Side-chain requirements of a minibinder against a winged helix-turn-helix domain

A methionine, set in a loop between strands, marked the site examined on a winged helix-turn-helix domain-containing protein from Eubacteriales. A helical minibinder of 92 residues was varied against it, each design being built on the best so far, termed the baseline. All structures and binding effects described here were computed, not measured.

Target sequence: MLNKQVEYLTIKSIRGKISTFLIEQYNTFGSLTFVLPMNRKEFAEFLNVSRPSLSREMSRMRDEGIIDFHMSAVKIIDLDRLKKHL

Starting binder: SELIEEALELFREPLRDVLRKAEERGIDAEWYAEVVIESFRQLIKRHLEDNGGKLSKSELRRIGRGYAEELEEALERAAEEDEDEDEDEDED

The predicted pose of the binder on its target:
Amino acid sequence: MLNKQVEYLTIKSIRGKISTFLIEQYNTFGSLTFVLPMNRKEFAEFLNVSRPSLSREMSRMRDEGIIDFHMSAVKIIDLDRLKKHL
Amino acid sequence: SELIEEALELFREPLRDVLRKAEERGIDAEWYAEVVIESFRQLIKRHLEDNGGKLSKSELRRIGRGYAEELEEALERAAEEDEDEDEDEDED
């Protein structure tokens, strides 16, 4: 059983979950850009959220200028604003 | 830094193929290239740190081709997701 997935279950908001994951990717790889090894369905399952809710929230974060993305490719646009949702 | 630039040079041909496939799926090639080039630079930097700052030309080429394969698989899995979702809606 993976401690990482249990950690995500304790995070209440969808945006909090997305932000936590993306910041962990940034901390691990040292890059504000990356291609996730998961499609959207798999990402939603990892975060324990519905796929429609994940997609809607990611689109809101893109509209707000916090991130950009296409398929599995992601850019963190505003790291400081992303961190405020932790 | 010199090895990172060499790795980027060796990555140009595999990257070109990946960009073509990304464009076929509607992703702007320049946008996708920005994502991939920076992530690849960081990937090589981490490999260098893990290997005492030394990687051979053949190792740099292998890392680049392996990353390109991962990118192509990611593009395919996203496309397959759309097909599977359509099939699930007809279950009723």

1. W31Y+E85W. In helix 2, binder W31 lay against target D68, F69, H70, A73 and K75, hydrogen-bonding to D68, while loop residue E85 paired with target R51. The variant's predicted grip was far looser. Y31 kept the tryptophan's contacts and added a hydrogen bond to the target F69 backbone, whereas W85 only grazed R51. The bulky W85 seemed the likelier cause, although neither substitution was isolated.

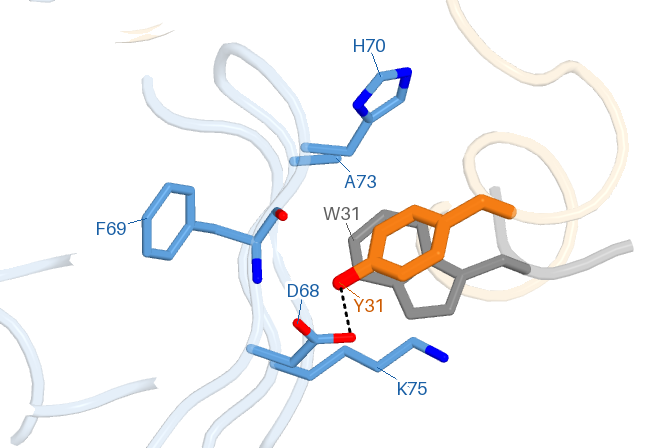
W31Y beside target D68, F69, H70, A73 and K75, with the old side chain gray, the new one orange and target residues blue. The close-ups each come from a single predicted structure, whose polar contacts are dashed; the description keeps to bonds found in a majority of the models.

2. E38D+Q42G+E70Y. In helix 2, E38 brushed target S31 and T33, and Q42 rested on target G30 and S31; E70 in helix 3 had no lasting partner. Predicted binding improved, and this design became the baseline. D38 settled against T33, G42 grazed target F29, and Y70 covered target V35 and P37 while hydrogen-bonding to the V35 backbone. Tyrosine plausibly suited this mix of nonpolar side chains and accessible backbone, but the credit could not be apportioned.

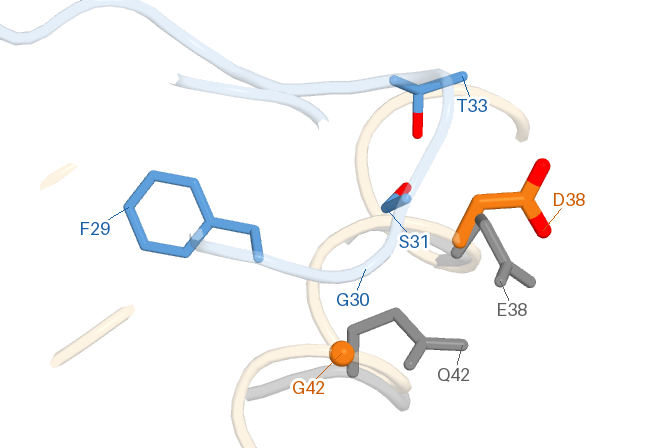
Q42G and E38D with target F29, G30, S31 and T33.

3. I37L+D82L. I37 in helix 2 made no steady contact, and D82 in helix 3 skimmed target R51. With these substitutions, computed affinity stayed about where it was, and the baseline was kept. L37 remained uninvolved, while L82 reached target M71 without evident benefit.

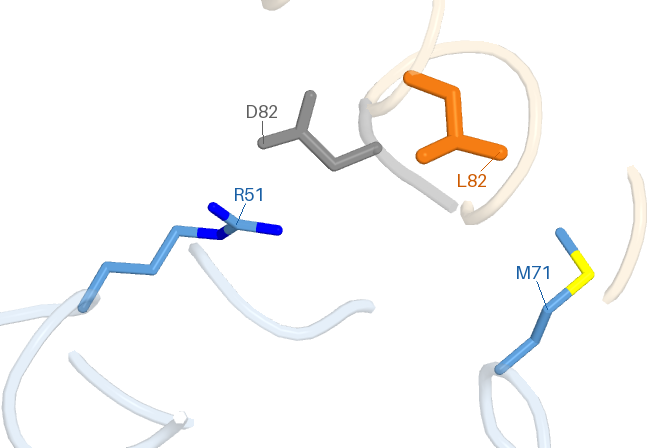
D82L with target R51 and M71.

4. G52D+E81D. Loop residue G52 lay outside the interface, whereas E81 in helix 3 nestled against target N39, R40, K41 and R51, hydrogen-bonding to the R40 and K41 backbone and forming a salt bridge with R51. The variant showed essentially unchanged predicted binding and was not retained. D52 found no partner, and D81 preserved those polar interactions, suggesting that a shorter carboxylate sufficed.

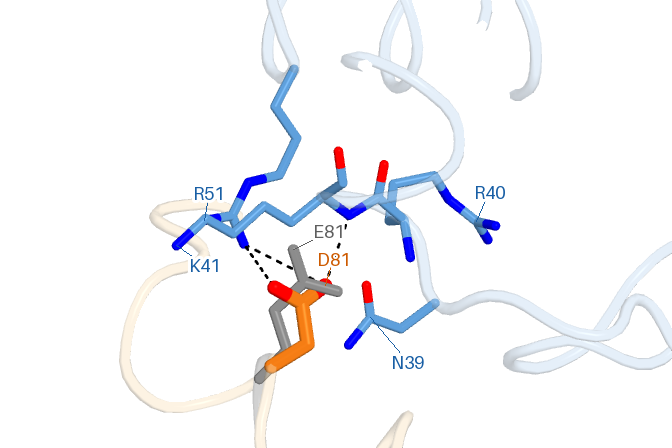
E81D with target N39, R40, K41 and R51.

5. Y70F+A78L+E81L. Along helix 3, Y70 had engaged target V35 and P37, A78 target M71, and E81 the basic patch around target R51. Modelled binding deteriorated sharply against the baseline. The binder could not be placed reliably, so no new contacts could be assigned. Loss of the hydroxyl, loss of the carboxylate or crowding at M71 might each have contributed.

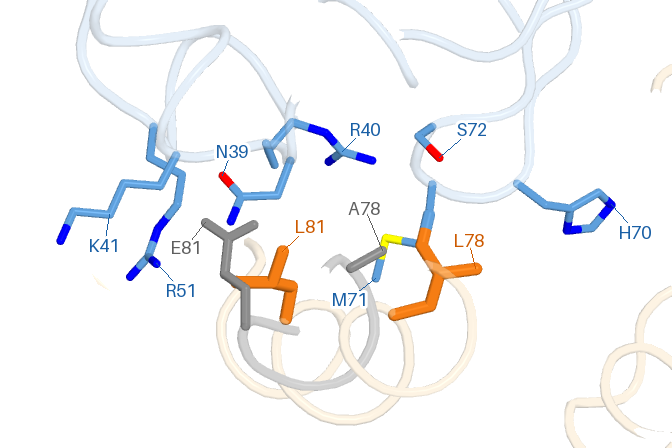
E81L and A78L with target N39, R40, K41, R51 and M71.

6. I27F+W31Y. Loop residue I27 touched target H70 and M71, and W31 occupied the target strands around D68. Put simply, the binder was predicted to stick more tightly, and this design became the baseline. F27 lay on M71, Y31 again bonded to the target F69 backbone, and binder D28 and Y32 gained contacts with target H70 and V35, respectively. The added hydrogen bonding may have helped, and the result further implicated E85W in design 1.

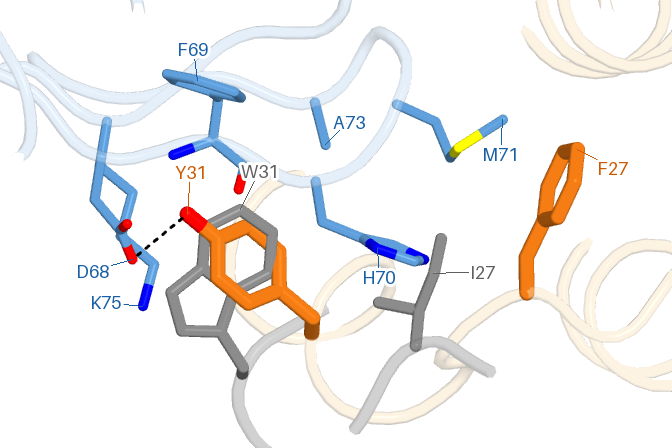
W31Y and I27F with target D68, F69, H70, M71, A73 and K75.

7. L43N+Y70K+E89K. L43 in helix 2 shared a backbone hydrogen bond with target F29, Y70 spanned target F29, V35 and P37, and E89 in helix 4 brushed target P52. The predicted grip was far looser than before. N43 scarcely reached F29, and neither lysine held a contact. Stripping nonpolar cover from around F29 was a likely cause, although individual effects were unresolved.

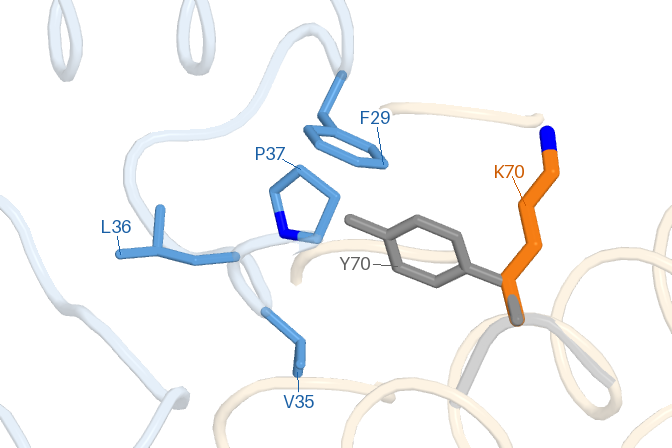
Y70K with target F29, V35, L36 and P37.

8. S58D+E72P+E81D. Of these helix 3 residues, only E81 engaged the target, at the basic patch. Binding worsened in the prediction. D58 and P72 made no steady contact, and D81 retained the backbone hydrogen bonds and salt bridge. Since E81D had been tolerated earlier, suspicion fell on proline, which lacks the amide hydrogen needed within a helix.

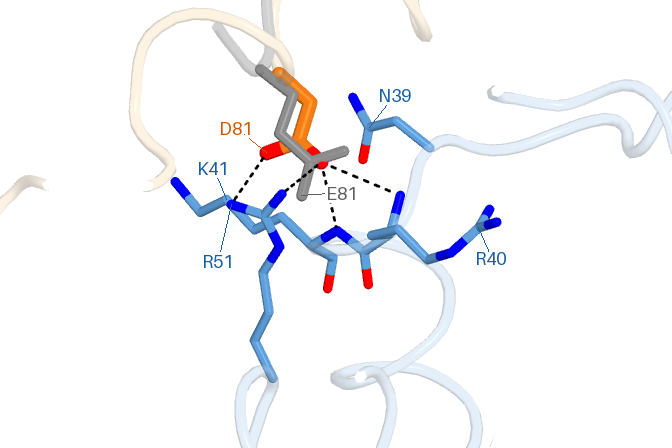
E81D beside target N39, R40, K41 and R51.

9. R25K+E72P. Neither R25 in helix 1 nor E72 in helix 3 consistently touched the target in the baseline. With this pair, predicted affinity fell. The new residues also lacked partners, so contacts offered no explanation, but the recurrence of E72P was consistent with a disturbed helix 3.

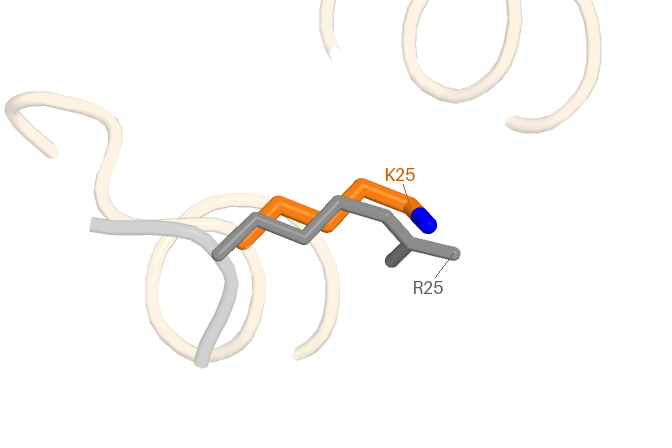
R25K, with no target residue near enough to be drawn.

10. A74V+E89S. A74 in helix 3 lightly touched target V35, L36 and S72, and E89 grazed target P52. The variant showed poorer computed binding. V74 pressed on target P37 and S89 had no partner, while binder Y32 and Y70 lost their packing against target V35, and Y32 its hydrogen bond to S72. The larger side chain may have displaced these tyrosines.

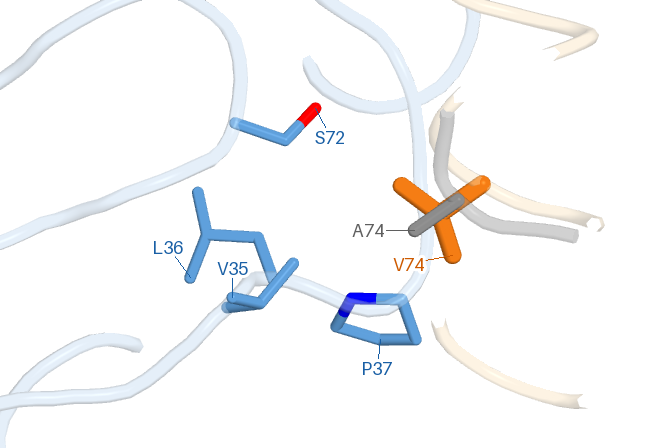
A74V with target V35, L36, P37 and S72.

11. K21L+L75I. K21 in helix 1 and L75 in helix 3 both lacked steady target contacts. Predicted binding improved over the baseline, and both substitutions were carried forward. Neither new residue engaged the target, leaving the gain unexplained by contacts; better packing within the binder was one possibility.

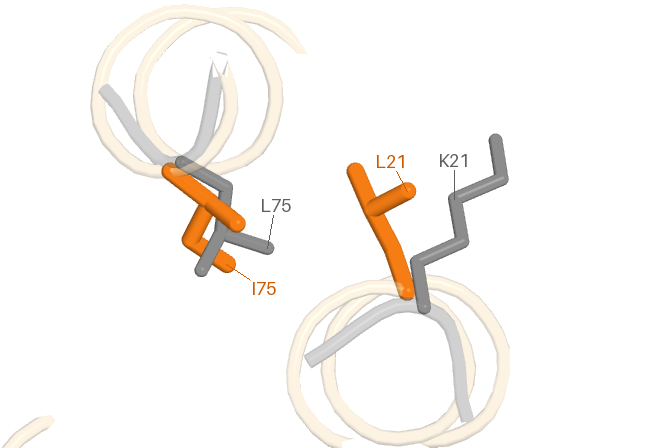
K21L and L75I, with no target residue near enough to be drawn.

12. L43M+L71M. L43 rested on target F29 and bonded to its backbone, while L71 in helix 3 lay against target V35. In short, the binder was expected to stick less tightly. Binder M43 kept the hydrogen bond but lost the packing, and binder M71 still met V35. The more flexible methionines perhaps fitted these nonpolar surfaces less snugly.

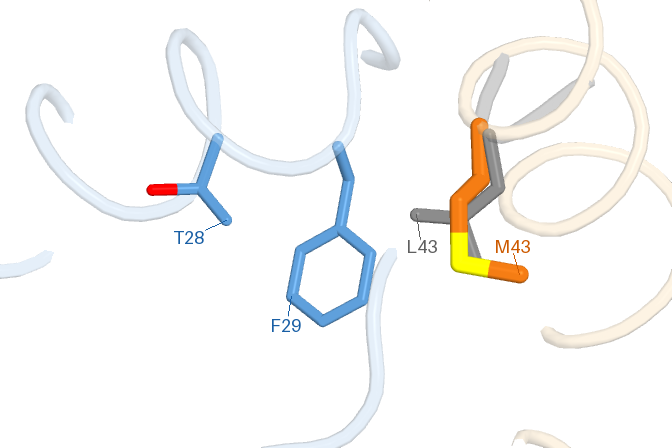
L43M with target T28 and F29.

13. E81D+D84E. E81 occupied the target's basic patch, and D84, further along helix 3, skimmed target R51. The modelled grip was neither appreciably tighter nor looser, and the baseline stood. E84 had no partner, while D81 kept its contact with target N39 and the R51 salt bridge but lost the backbone hydrogen bonds. Charge therefore appeared to matter more than reach.

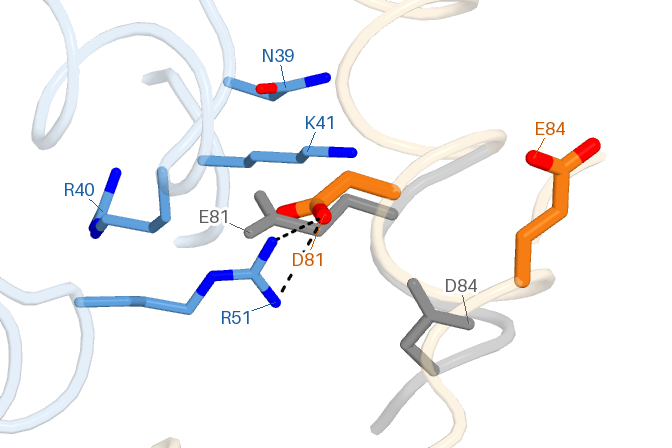
E81D and D84E with target N39, R40, K41 and R51.

14. E34D+R46K+A74W. In helix 2, E34 paired with target K75 and R46 bonded to the target N27 backbone; A74 sat near target V35, L36 and S72. Predicted binding worsened greatly. D34 and K46 preserved those polar interactions, with K46 also touching target T28 and F29. W74 lay against target P37 and M38, and binder R77 lost its hydrogen bond to target N39. As in design 10, bulk at position 74 was the probable liability.

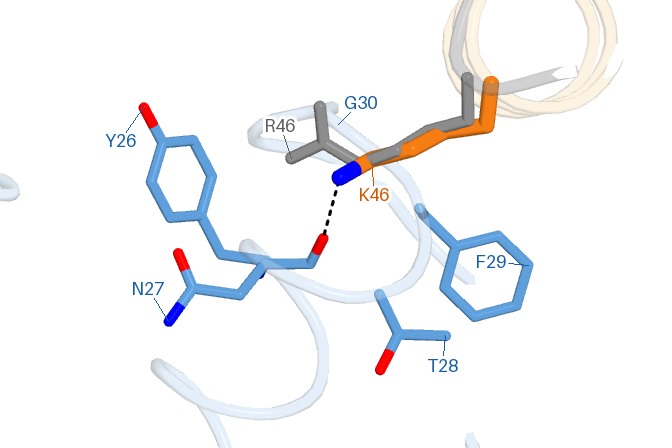
R46K with target Y26, N27, T28, F29 and G30.

15. S39P+D82E. S39 in helix 2 made a backbone hydrogen bond to target T33, and D82 grazed target M71. With these substitutions, computed affinity remained about level, and the baseline was retained. E82 still only grazed M71, whereas P39 contacted target F29, S31 and T33. That packing may have offset the lost hydrogen bond and the contacts surrendered by binder Y32 and D38.

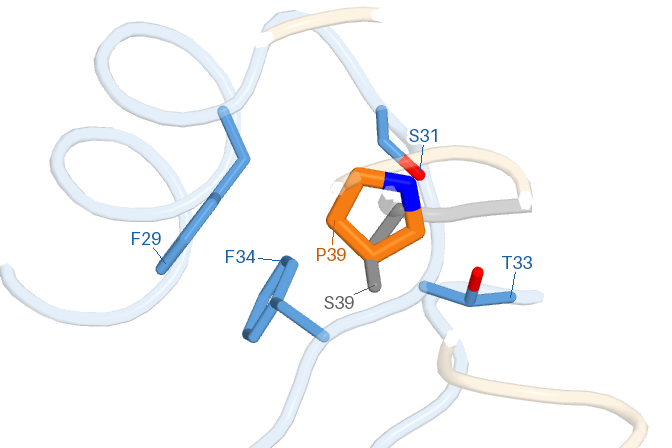
S39P with target F29, S31, T33 and F34.

16. Y32S+D88M. Y32 in helix 2 lay among target V35, H70, M71 and A73 and hydrogen-bonded to target S72; D88 in helix 4 had no partner. The variant showed far poorer predicted binding. Neither new residue held a contact, so removal of the tyrosine's ring and far-reaching hydroxyl was the most economical explanation.

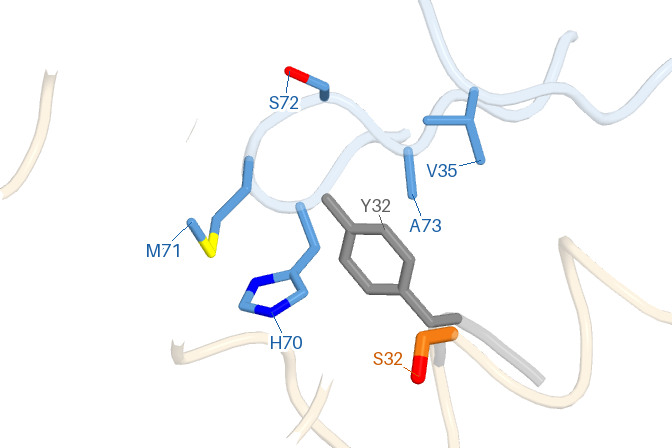
Y32S with target V35, H70, M71, S72 and A73.

17. F27M+V35I+E81L. F27 touched target M71, binder V35 in helix 2 met target T33, F34, A73 and K75, and E81 held the basic patch. Modelled binding deteriorated relative to the baseline. M27 and I35 kept their predecessors' partners, but L81 retained only target N39, and binder Y31 parted from K75. Loss of the carboxylate was the likeliest cause, in keeping with design 5.

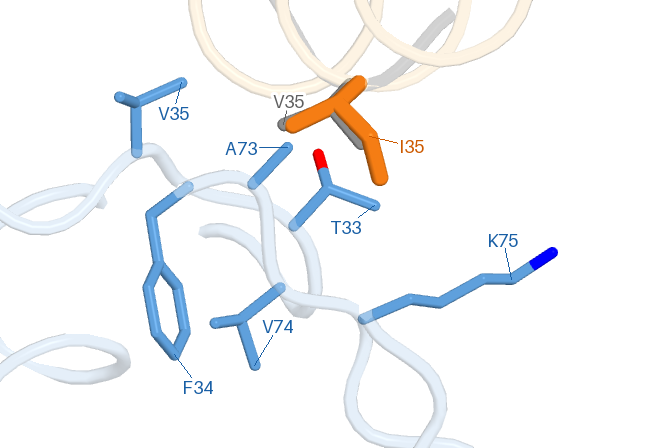
V35I with target T33, F34, V35, A73, V74 and K75.

Design 11 was the best overall. It carried K21L+I27F+W31Y+E38D+Q42G+E70Y+L75I, had a confidently modelled interface, and was predicted to bind far better than the starting design.

Final binder: SELIEEALELFREPLRDVLRLAEERGFDAEYYAEVVIDSFRGLIKRHLEDNGGKLSKSELRRIGRGYAEYLEEAIERAAEEDEDEDEDEDED

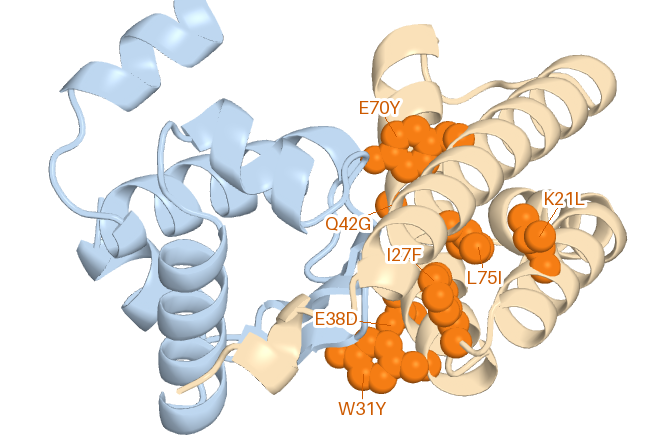
The final complex, with the target pale blue, the binder pale orange and side chains differing from the start shown as orange spheres.

Taken together, the predictions favored a binder that met the target's strands and adjoining loops with tyrosines at positions 31, 32 and 70, each combining ring packing with hydrogen bonding to the target backbone. Nonpolar binder residues completed this surface: F27 and A78 against target M71, V35 against target T33 and F34, and leucines at 43 and 71 against target F29 and V35. Position 81 called for a carboxylate, either glutamate or aspartate, facing target R40, K41 and R51, and position 74 was best left as alanine. The predictions disfavored bulk at 74 or 85, leucine at 81, proline at 72, and replacement of the tyrosines at 32 and 70 or the leucine at 43. Because substitutions were always made in combination, each of these preferences remained an inference.